# Shaping a nanobody against Arabidopsis At3g17800

The nanobody covers a patch of helices and an adjoining loop on the chloroplastic UV-B-induced protein At3g17800 of Arabidopsis thaliana. The loop offers backbone groups, hydrophobic side chains and charges, and much of it meets the binder's CDR2, while CDR3 also reaches the helices.

Target sequence: ASSASNDASSGSSPKPIAPLQLQSPAGQFLSQILVSHPHLVPAAVEQQLEQLQTDRDSQGQNKDSASVPGTDIVLYRRIAELKENERRRTLEEILYALVVQKFMEANVSLVPSVSPSSDPSGRVDTWPTKVEKLERLHSPEMYEMIHNHLALILGSRMGDLNSVAQISKLRVGQVYAASVMYGYFLKRVDQRFQLEKTMKILPGGSDESKTSVEQAEGTATYQAAVSSHPEVGAFAGGVSAKGFGSEIKPSRLRSYVMSFDAETLQRYATIRSREAVGIIEKHTEALFGKPEIVITPEGTVDSSKDEQIKISFGGMKRLVLEAVTFGSFLWDVESHVDARYHFVLN

Starting nanobody: QVQLVESGGGVVQPGRSLRLSCAASGFEFKSYSMGWYRQAPGKQRELVASGSWSGGSTNYADSVQGRFTISRDNSKNTMYLQMNSLKPEDTAVYYCATIYRSDYLMDMDHWGQGTQVTVSS

Computed backbone of the complex, before any changes:
């Protein structure tokens, strides 16, 4: 093989199927299965969860060793902390492997990183811009909300996806993480909505045909829901609340959310497990890197060393749709795992 | 359980040095920007020094610039504050704290219990 071919083959080392590389023994095992036999991942996860349950049962039986005379209490507590940290990392990586497997089942490749390419344009978004598979993964009612989320982020550029912006990589990463959390929230709400719809117990008007009145009401409801995701507003900083309303379409799910009081809405917007929060953090850091920021003595964030990137609005749309889908899958995966190995504290 | 434990405080004469340590456990220390704060009696708590997760970026209050140095050892989950040329006005309880859990999720302050530094002649 020629050395010129080896430049192209610099990608011949195994390309990661996801941006985050798993570090735990369980995670490395699941990563290998994801590559070789992805259909076996659920069974492999079941085995890992059984081991975690066995370890927890044994740990309960060993509580008395901390009270045994002659035991070094400080050493015992340190060992217990290490075991708890390892258990948490194992759970995080199980959740991540299952989310990655769901993307593989959907035949959707995760973006491996957001970094400048050798492409002459200098853009980071060399991935395909067709998003139809991502869009089809969500219920119609959920997609109505996702469309409005995209309208908030992209603003007037919803119709000009070939435009390129130069923007802080940190800011794009913040929008990505907020979109993952929004997808988690949306899936949680949609599952309840679909159940209540099937049982015919929806609050009045939530499942009815849309009208002009619902368009105006939907805008107000979306503004209220967006207030729980300040990162979305920050990214759209050049787009006023007035411009926001012109791109927002009526949504059945939004009408349903209007029936929630503020406490209920806040609870649904909260990620239930620290392991799920941890995966959002690690996944986003793997995609966007870890910026160097500090707090000034005046209390403000100093991110002056953060990298600027070039990205098309179509590339941004692709990232946001992936993020929402990731959060949606994370809700399902978290719920599935919690049912088999209880770890959610809230 | 998240814990931050400060040590190294004490009573010293003006012009001398102290080195404070902040031992962290119960969270992924290497992922956090961290800071040192101080609170003198009857005063508001103030940021003295902050450092990024890597230690590559730092900021200092004007009152300590050039005299104090923040550093960290991510392999030991420990942050340090080297305090040189101490003055009586540096007398305070010093606290370590996390600033951010993650730069992308931007939340969660955790605080230590504090360690007393007294500079007196």
């Amino acid at each position: 093989a020629s050395s010129a071919s080896n430049d192209a083959s610099s990608g011949s080392s195994p390309k990661p199927i996801a941006p985050l590389q798993l570090q735990s023994p369980a995670g490395q095992f699941l990563s290998q299965i994801l590559v070789s036999h992805p259909h076996l991942v659920p069974a492999a996860v079941e085995q890992q969860l059984e081991q975690l349950q066995t370890d927890r049962d044994s740990q309960g039986q060993n509580k008395d060793s901390a009270s045994v005379p002659g035991t070094d209490i400080v050493l015992y507590r340190r060992i217990a902390e290490l075991k708890e940290n390892e258990r948490r990392r194992t759970l995080e990586e199980i959740l991540y492997a299952l989310v990655v497997q769901k993307f593989m089942e959907a035949n959707v490749s995760l973006v491996p990183s957001v970094s400048p390419s050798s492409d002459p344009s200098g853009r980071v978004d060399t991935w395909p811009t067709k998003v139809e598979k991502l869009e089809r993964l969500h219920s119609p009612e959920m997609y109505e909300m996702i469309h409005n989320h995209l309208a908030l982020i992209l603003g007037s550029r919803m119709g000009d996806l070939n435009s390129v912006a130069q923007i802080s990589k940190l800011r794009v990463g913040q929008v990505y993480a907020a979109s993952v959390m929004y997808g988690y929230f949306l899936k949680r709400v949609d599952q309840r909505f679909q159940l209540e719809k099937t049982m015919k117990i929806l609050p009045g008007g939530s499942d009815e045909s849309k009208t002009s009145v619902e368009q105006a009401e939907g805008t107000a409801t979306y503004q209220a829901a967006v207030s729980s995701h300040p990162e979305v507003g920050a990214f759209a900083g050049g787009v006023s609340a007035k411009g926001f309303g012109s791109e927002i379409k009526p949504s059945r799910l939004r009408s349903y959310v209007m029936s929630f009081d503020a406490e209920t809405l806040q609870r649904y917007a909260t990620i239930r497990s620290r392991e799920a929060v941890g995966i959002i953090e690690k996944h986003t850091e793997a995609l966007f890197g870890k910026p160097e920021i500090v707090i000034t003595p005046e209390g403000t964030v100093d991110s002056s060393k953060d990298e600027q990137i070039k990205i098309s609005f179509g590339g941004m749309k692709r990232l946001v749709l992936e993020a929402v889908t990731f959060g949606s899958f994370l809700w399902d995966v978290e719920s599935h795992v919690d049912a088999r190995y209880h770890f959610v504290l809230n | 359980q998240v814990q931050l434990v400060e040590s190294g405080g004490g009573v010293v004469q003006p012009g001398r040095s102290l080195r404070l340590s902040c031992a962290a456990s119960g969270f992924e220390f290497k992922s956090y920007s961290m800071g040192w704060y101080r609170q003198a009696p009857g005063k508001q708590r103030e940021l003295v020094a902050s450092g990024s997760w890597s230690g590559g970026s730092t900021n200092y209050a004007d009152s300590v610039q050039g005299r104090f140095t923040i550093s960290r050892d991510n392999s030991k989950n420990t942050m340090y504050l080297q305090m040189n040329s101490l003055k009586p006005e540096d007398t305070a309880v010093y606290y370590c704290a996390t600033i951010y859990r993650s730069d992308y999720l931007m939340d969660m302050d955790h605080w230590g219990q504090g360690t007393q530094v007294t500079v007196s002649s």

All structures and binding outcomes here are computed, and none has been measured. Each candidate is compared with the parent sequence, the best design up to that point. Numbering runs sequentially along each chain and follows no antibody scheme.

## 1. Positions 30 and 57

What happens with tyrosine in place of Lys30 and glutamine in place of Ser57? Lys30 in CDR1 grazes target Lys290, while Ser57 in CDR2 brushes target Glu292, Val294 and Lys305.

Prediction: Modelled binding is about the same, and the parent sequence stays. The candidate cannot be placed reliably, so contacts offer no explanation.

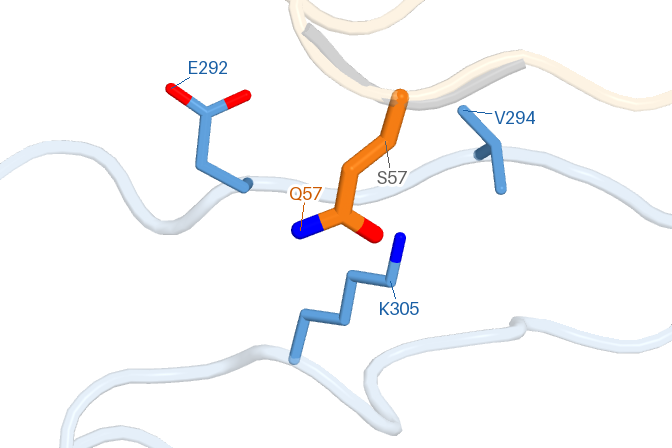
Glutamine (orange) in place of Ser57 (gray) near target Glu292, Val294 and Lys305 (blue), with the old binder overlaid on the new pose. Dashes in these pictures mark polar contacts in a single prediction; a bond that most other predictions lack is treated as absent in the text.

## 2. Position 99

How does methionine fare in place of Ile99, a CDR3 residue resting against target Ile295?

Prediction: The modelled interaction gets weaker, and the change is dropped. The pose is uncertain, but branched isoleucine may fit this hydrophobic contact better than flexible methionine.

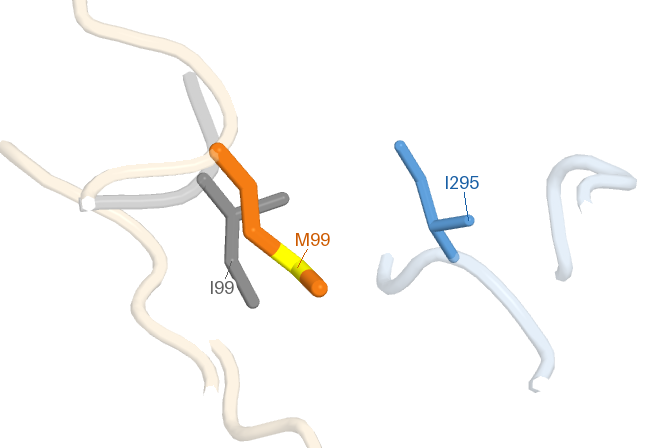
Methionine in place of Ile99, beside target Ile295.

## 3. Positions 57 and 58

What about glutamine in place of Ser57 with isoleucine in place of Thr58? Both original residues lightly touch target Val294, and Ser57 also skims Glu292 and Lys305.

Prediction: This candidate is a poorer predicted binder and is set aside. No dependable structure emerges. Glutamine also appears in the neutral first candidate, which casts suspicion on Ile58, but neither change is tested alone.

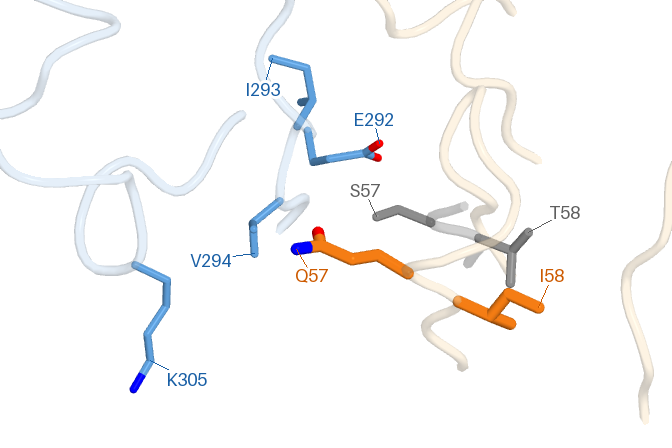
Glutamine in place of Ser57 and isoleucine in place of Thr58, near target Glu292, Ile293, Val294 and Lys305.

## 4. Positions 57 and 106

What follows from arginine in place of Ser57 and lysine in place of Met106? Ser57 only brushes the target loop, and Met106 in CDR3 has no consistent partner.

Prediction: The pair is predicted to boost binding and enters the parent sequence. Arg57 forms a salt bridge with target Asp302, hydrogen-bonds to the Glu292 backbone and lies against Glu292 and Val294. Lys106 makes no lasting contact. Arginine's reach and charge are the likelier explanation, though the two effects are not separated.

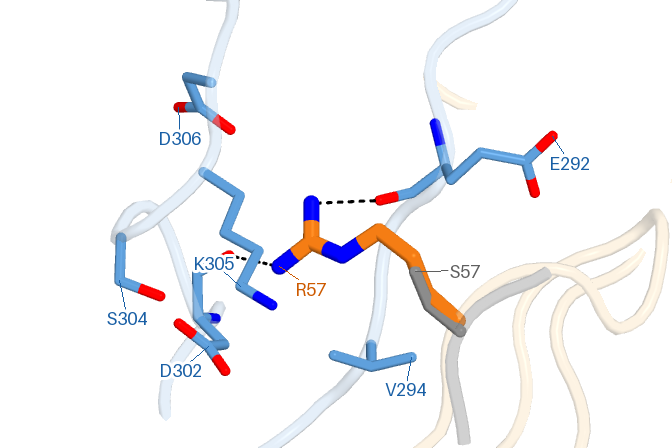
Arginine in place of Ser57, with target residues including Glu292, Val294 and Asp302.

## 5. Position 105

What does alanine do in place of Leu105, which leans from CDR3 onto Glu281 in a target helix?

Prediction: The modelled interaction gets much weaker, so leucine stays. The geometry is unresolved, but alanine's lone methyl group probably leaves a gap against the helix.

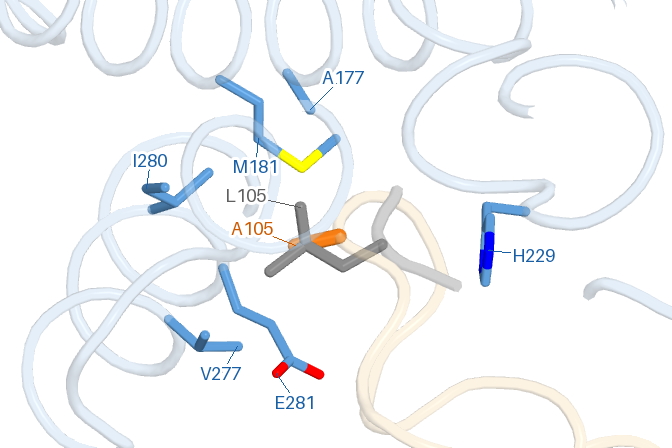
Alanine in place of Leu105, with target residues including Met181, Ile280 and Glu281.

## 6. Positions 50 and 106

How does the binder respond to threonine in place of Ser50 and methionine in place of Lys106? Ser50 in CDR2 hydrogen-bonds to the backbone of target Ile295, while Lys106 has no regular contact.

Prediction: The predicted effect is strongly negative, and neither change is kept. There is no trustworthy pose. Threonine's extra methyl might crowd the backbone bond, but losing Lys106 could also matter.

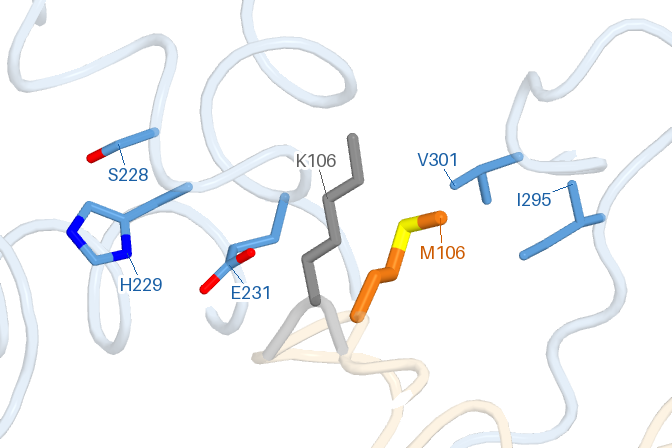
Methionine in place of Lys106, with target residues including His229, Glu231 and Ile295.

## 7. Position 100

What comes of asparagine in place of Tyr100, a CDR3 residue lying against target Ile293 and Val301?

Prediction: Computed binding holds level, and the parent sequence keeps tyrosine. Asn100 still touches Ile293 but loses Val301. Binder Ser33 gains packing with target Ile293, and binder Ser102 with target Lys290 and Pro291, which may offset the missing ring.

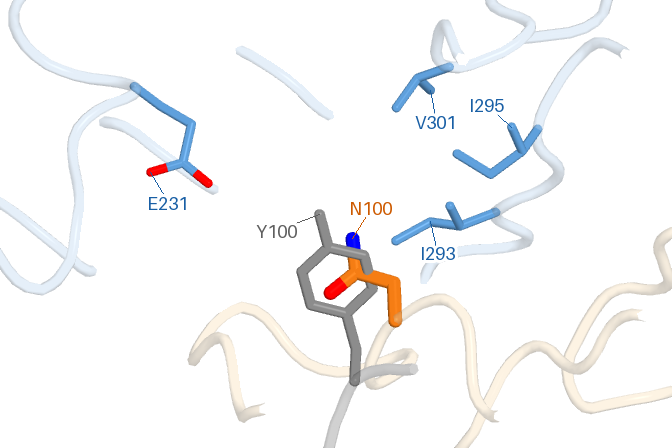
Asparagine in place of Tyr100, near target Glu231, Ile293, Ile295 and Val301.

## 8. Position 52

What is the effect of lysine in place of Ser52? This CDR2 serine sits against target Glu292 and hydrogen-bonds to it.

Prediction: The candidate is a far poorer predicted binder and is discarded. Its placement is uncertain. Although lysine complements glutamate's charge, it may be too long for a site that suits a small hydroxyl side chain.

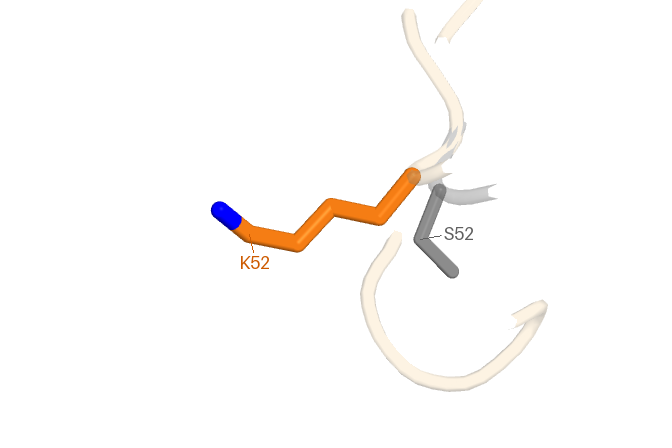
Lysine in place of Ser52, with the old binder overlaid on the new pose and no target residue near enough to draw.

## 9. Position 54

And glutamine in place of Ser54, another CDR2 hydrogen-bond partner of target Glu292?

Prediction: The change is predicted to diminish binding, so serine remains. The nanobody adopts a different pose, with Gln54 bonding to target Asp261. The longer side chain plausibly fits poorly into the compact arrangement around Glu292.

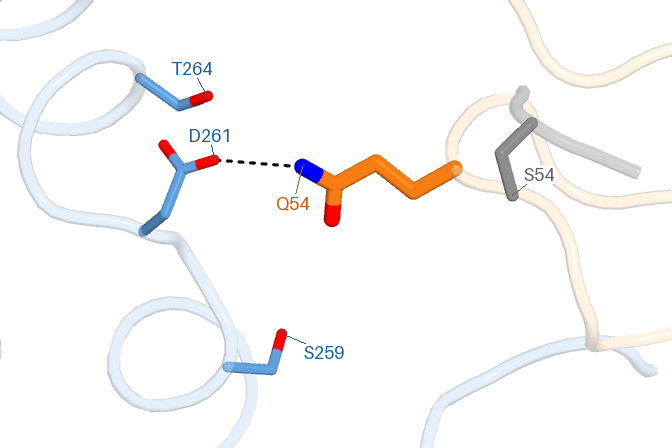
Glutamine in place of Ser54 near target Ser259, Asp261 and Thr264, with the old binder overlaid on the new pose.

## 10. Position 33

What happens with threonine in place of Ser33, which hydrogen-bonds from CDR1 to the backbone of target Ile293?

Prediction: The modelled interaction gets much stronger, and Thr33 joins the parent sequence. It makes the same backbone bond, so the contacts do not explain the size of the gain. Its branched side chain may steady the hydroxyl or fill a little space.

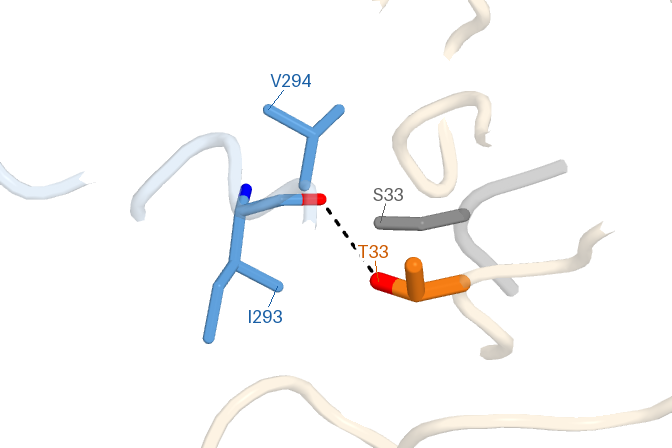
Threonine in place of Ser33, beside target Ile293 and Val294.

## 11. Position 103

How does alanine fare in place of Asp103? This CDR3 residue touches target Pro291 and Ile293, and its backbone hydrogen-bonds to target Gln174.

Prediction: The predicted effect is neutral, and the parent sequence stands. Alanine keeps these contacts, suggesting that the carboxylate is dispensable. Elsewhere, gains such as a salt bridge from binder Glu28 to target Arg88 accompany losses such as binder Tyr100's contact with target Ile293.

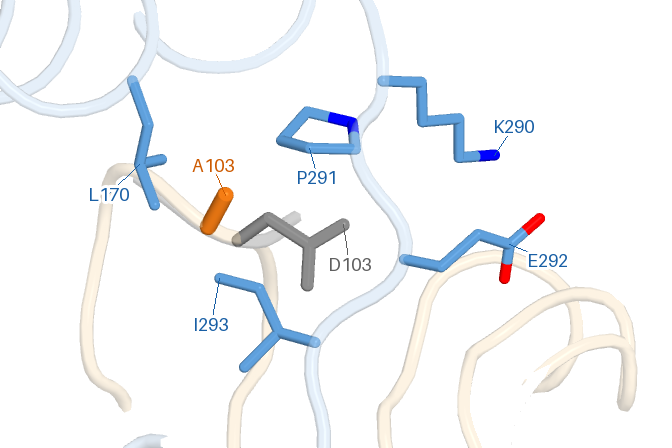
Alanine in place of Asp103, with target residues including Pro291 and Ile293.

## 12. Position 51

What about valine in place of Gly51, a CDR2 residue that just reaches target Val294?

Prediction: Modelled binding is essentially unchanged, and glycine is retained. Valine likewise only grazes Val294, so its bulk seems to add little. Nearby contacts shuffle, with binder Arg57 leaving target Val294 and gaining Ser303 and Ser304.

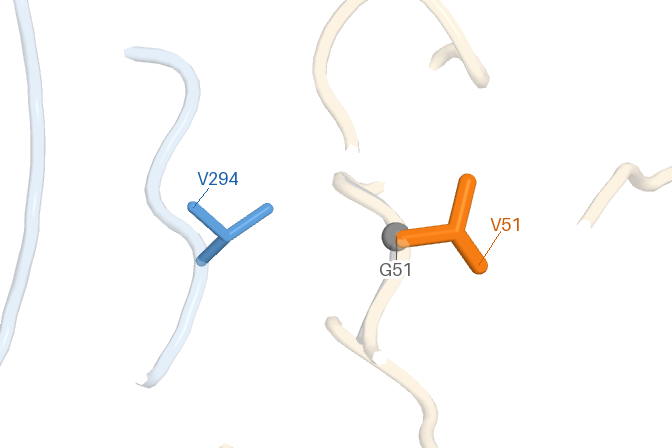
Valine in place of Gly51, beside target Val294.

## 13. Position 103

What does proline do in place of Asp103, which lies against target Pro291 and Ile293 and bonds through its backbone to Gln174?

Prediction: The predicted effect is strongly positive, and Pro103 is carried forward. It preserves those contacts and adds target Lys290, while binder Arg57 gains packing with target Lys305. Since alanine is neutral here, removing the charge seems insufficient. Proline's ring may add surface and hold CDR3 in a suitable shape.

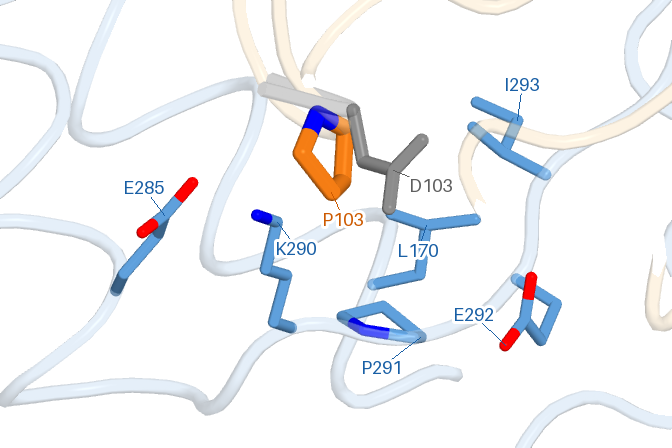
Proline in place of Asp103, with target residues including Lys290, Pro291 and Ile293.

## 14. Positions 100 and 102

What follows from leucine in place of Tyr100 and lysine in place of Ser102? In the parent sequence, Tyr100 contacts target Ile293, Ile295 and Val301, and Ser102 meets target Glu281.

Prediction: Together they are predicted to diminish binding sharply, and both are dropped. Leu100 has no stable contact, and Lys102 touches Glu281 without forming a salt bridge. Binder Arg101 gains target Ile293 and Ile295, but binder Thr33, Arg57 and Asn59 each lose some packing. Asparagine is tolerated at position 100 in an earlier parent sequence, so losing the ring may not be the whole cause, and either change could contribute.

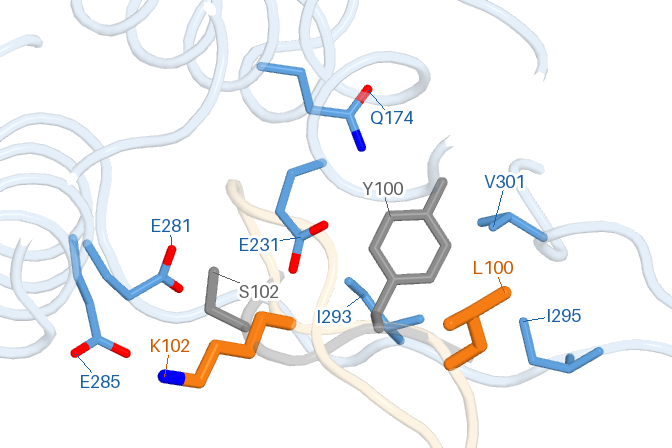
Leucine in place of Tyr100 and lysine in place of Ser102, with target residues including Glu281, Ile293, Ile295 and Val301.

## The resulting design and what the target favors

Candidate 13 ranks highest and is a far better predicted binder than the start, with a confidently modelled interface. It carries Thr33, Arg57, Pro103 and Lys106.

Its sequence: QVQLVESGGGVVQPGRSLRLSCAASGFEFKSYTMGWYRQAPGKQRELVASGSWSGGRTNYADSVQGRFTISRDNSKNTMYLQMNSLKPEDTAVYYCATIYRSPYLKDMDHWGQGTQVTVSS

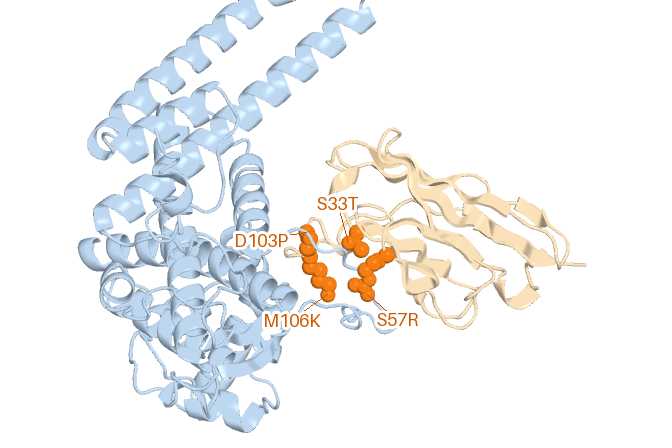
The whole complex, with the target pale blue, the binder pale orange and side chains that differ from the start as orange spheres.

Along the target loop, the predictions favor small hydroxyl side chains. Binder Thr33 and Ser50 bond to the backbone of target Ile293 and Ile295, while binder Ser52 and Ser54 hold target Glu292. Binder Arg57, favored together with Lys106, reaches target Asp302, and binder Ile99 supplies branched hydrophobic contact with target Ile295.

Toward the helices, the predictions favor rigid proline at binder position 103 and a sizeable hydrophobic residue such as leucine at 105. Binder Tyr104 nestles among target Leu170, Gln174, Thr284 and Phe288, and binder Arg101 pairs with target Glu281, although neither is varied here.

The predictions argue against long side chains at binder positions 52 and 54, methionine at 99 and alanine at 105. They also disfavor the pairs Gln57 with Ile58, Thr50 with Met106, and Leu100 with Lys102. An opposite charge appears useful only where the side chain carrying it has room to fit.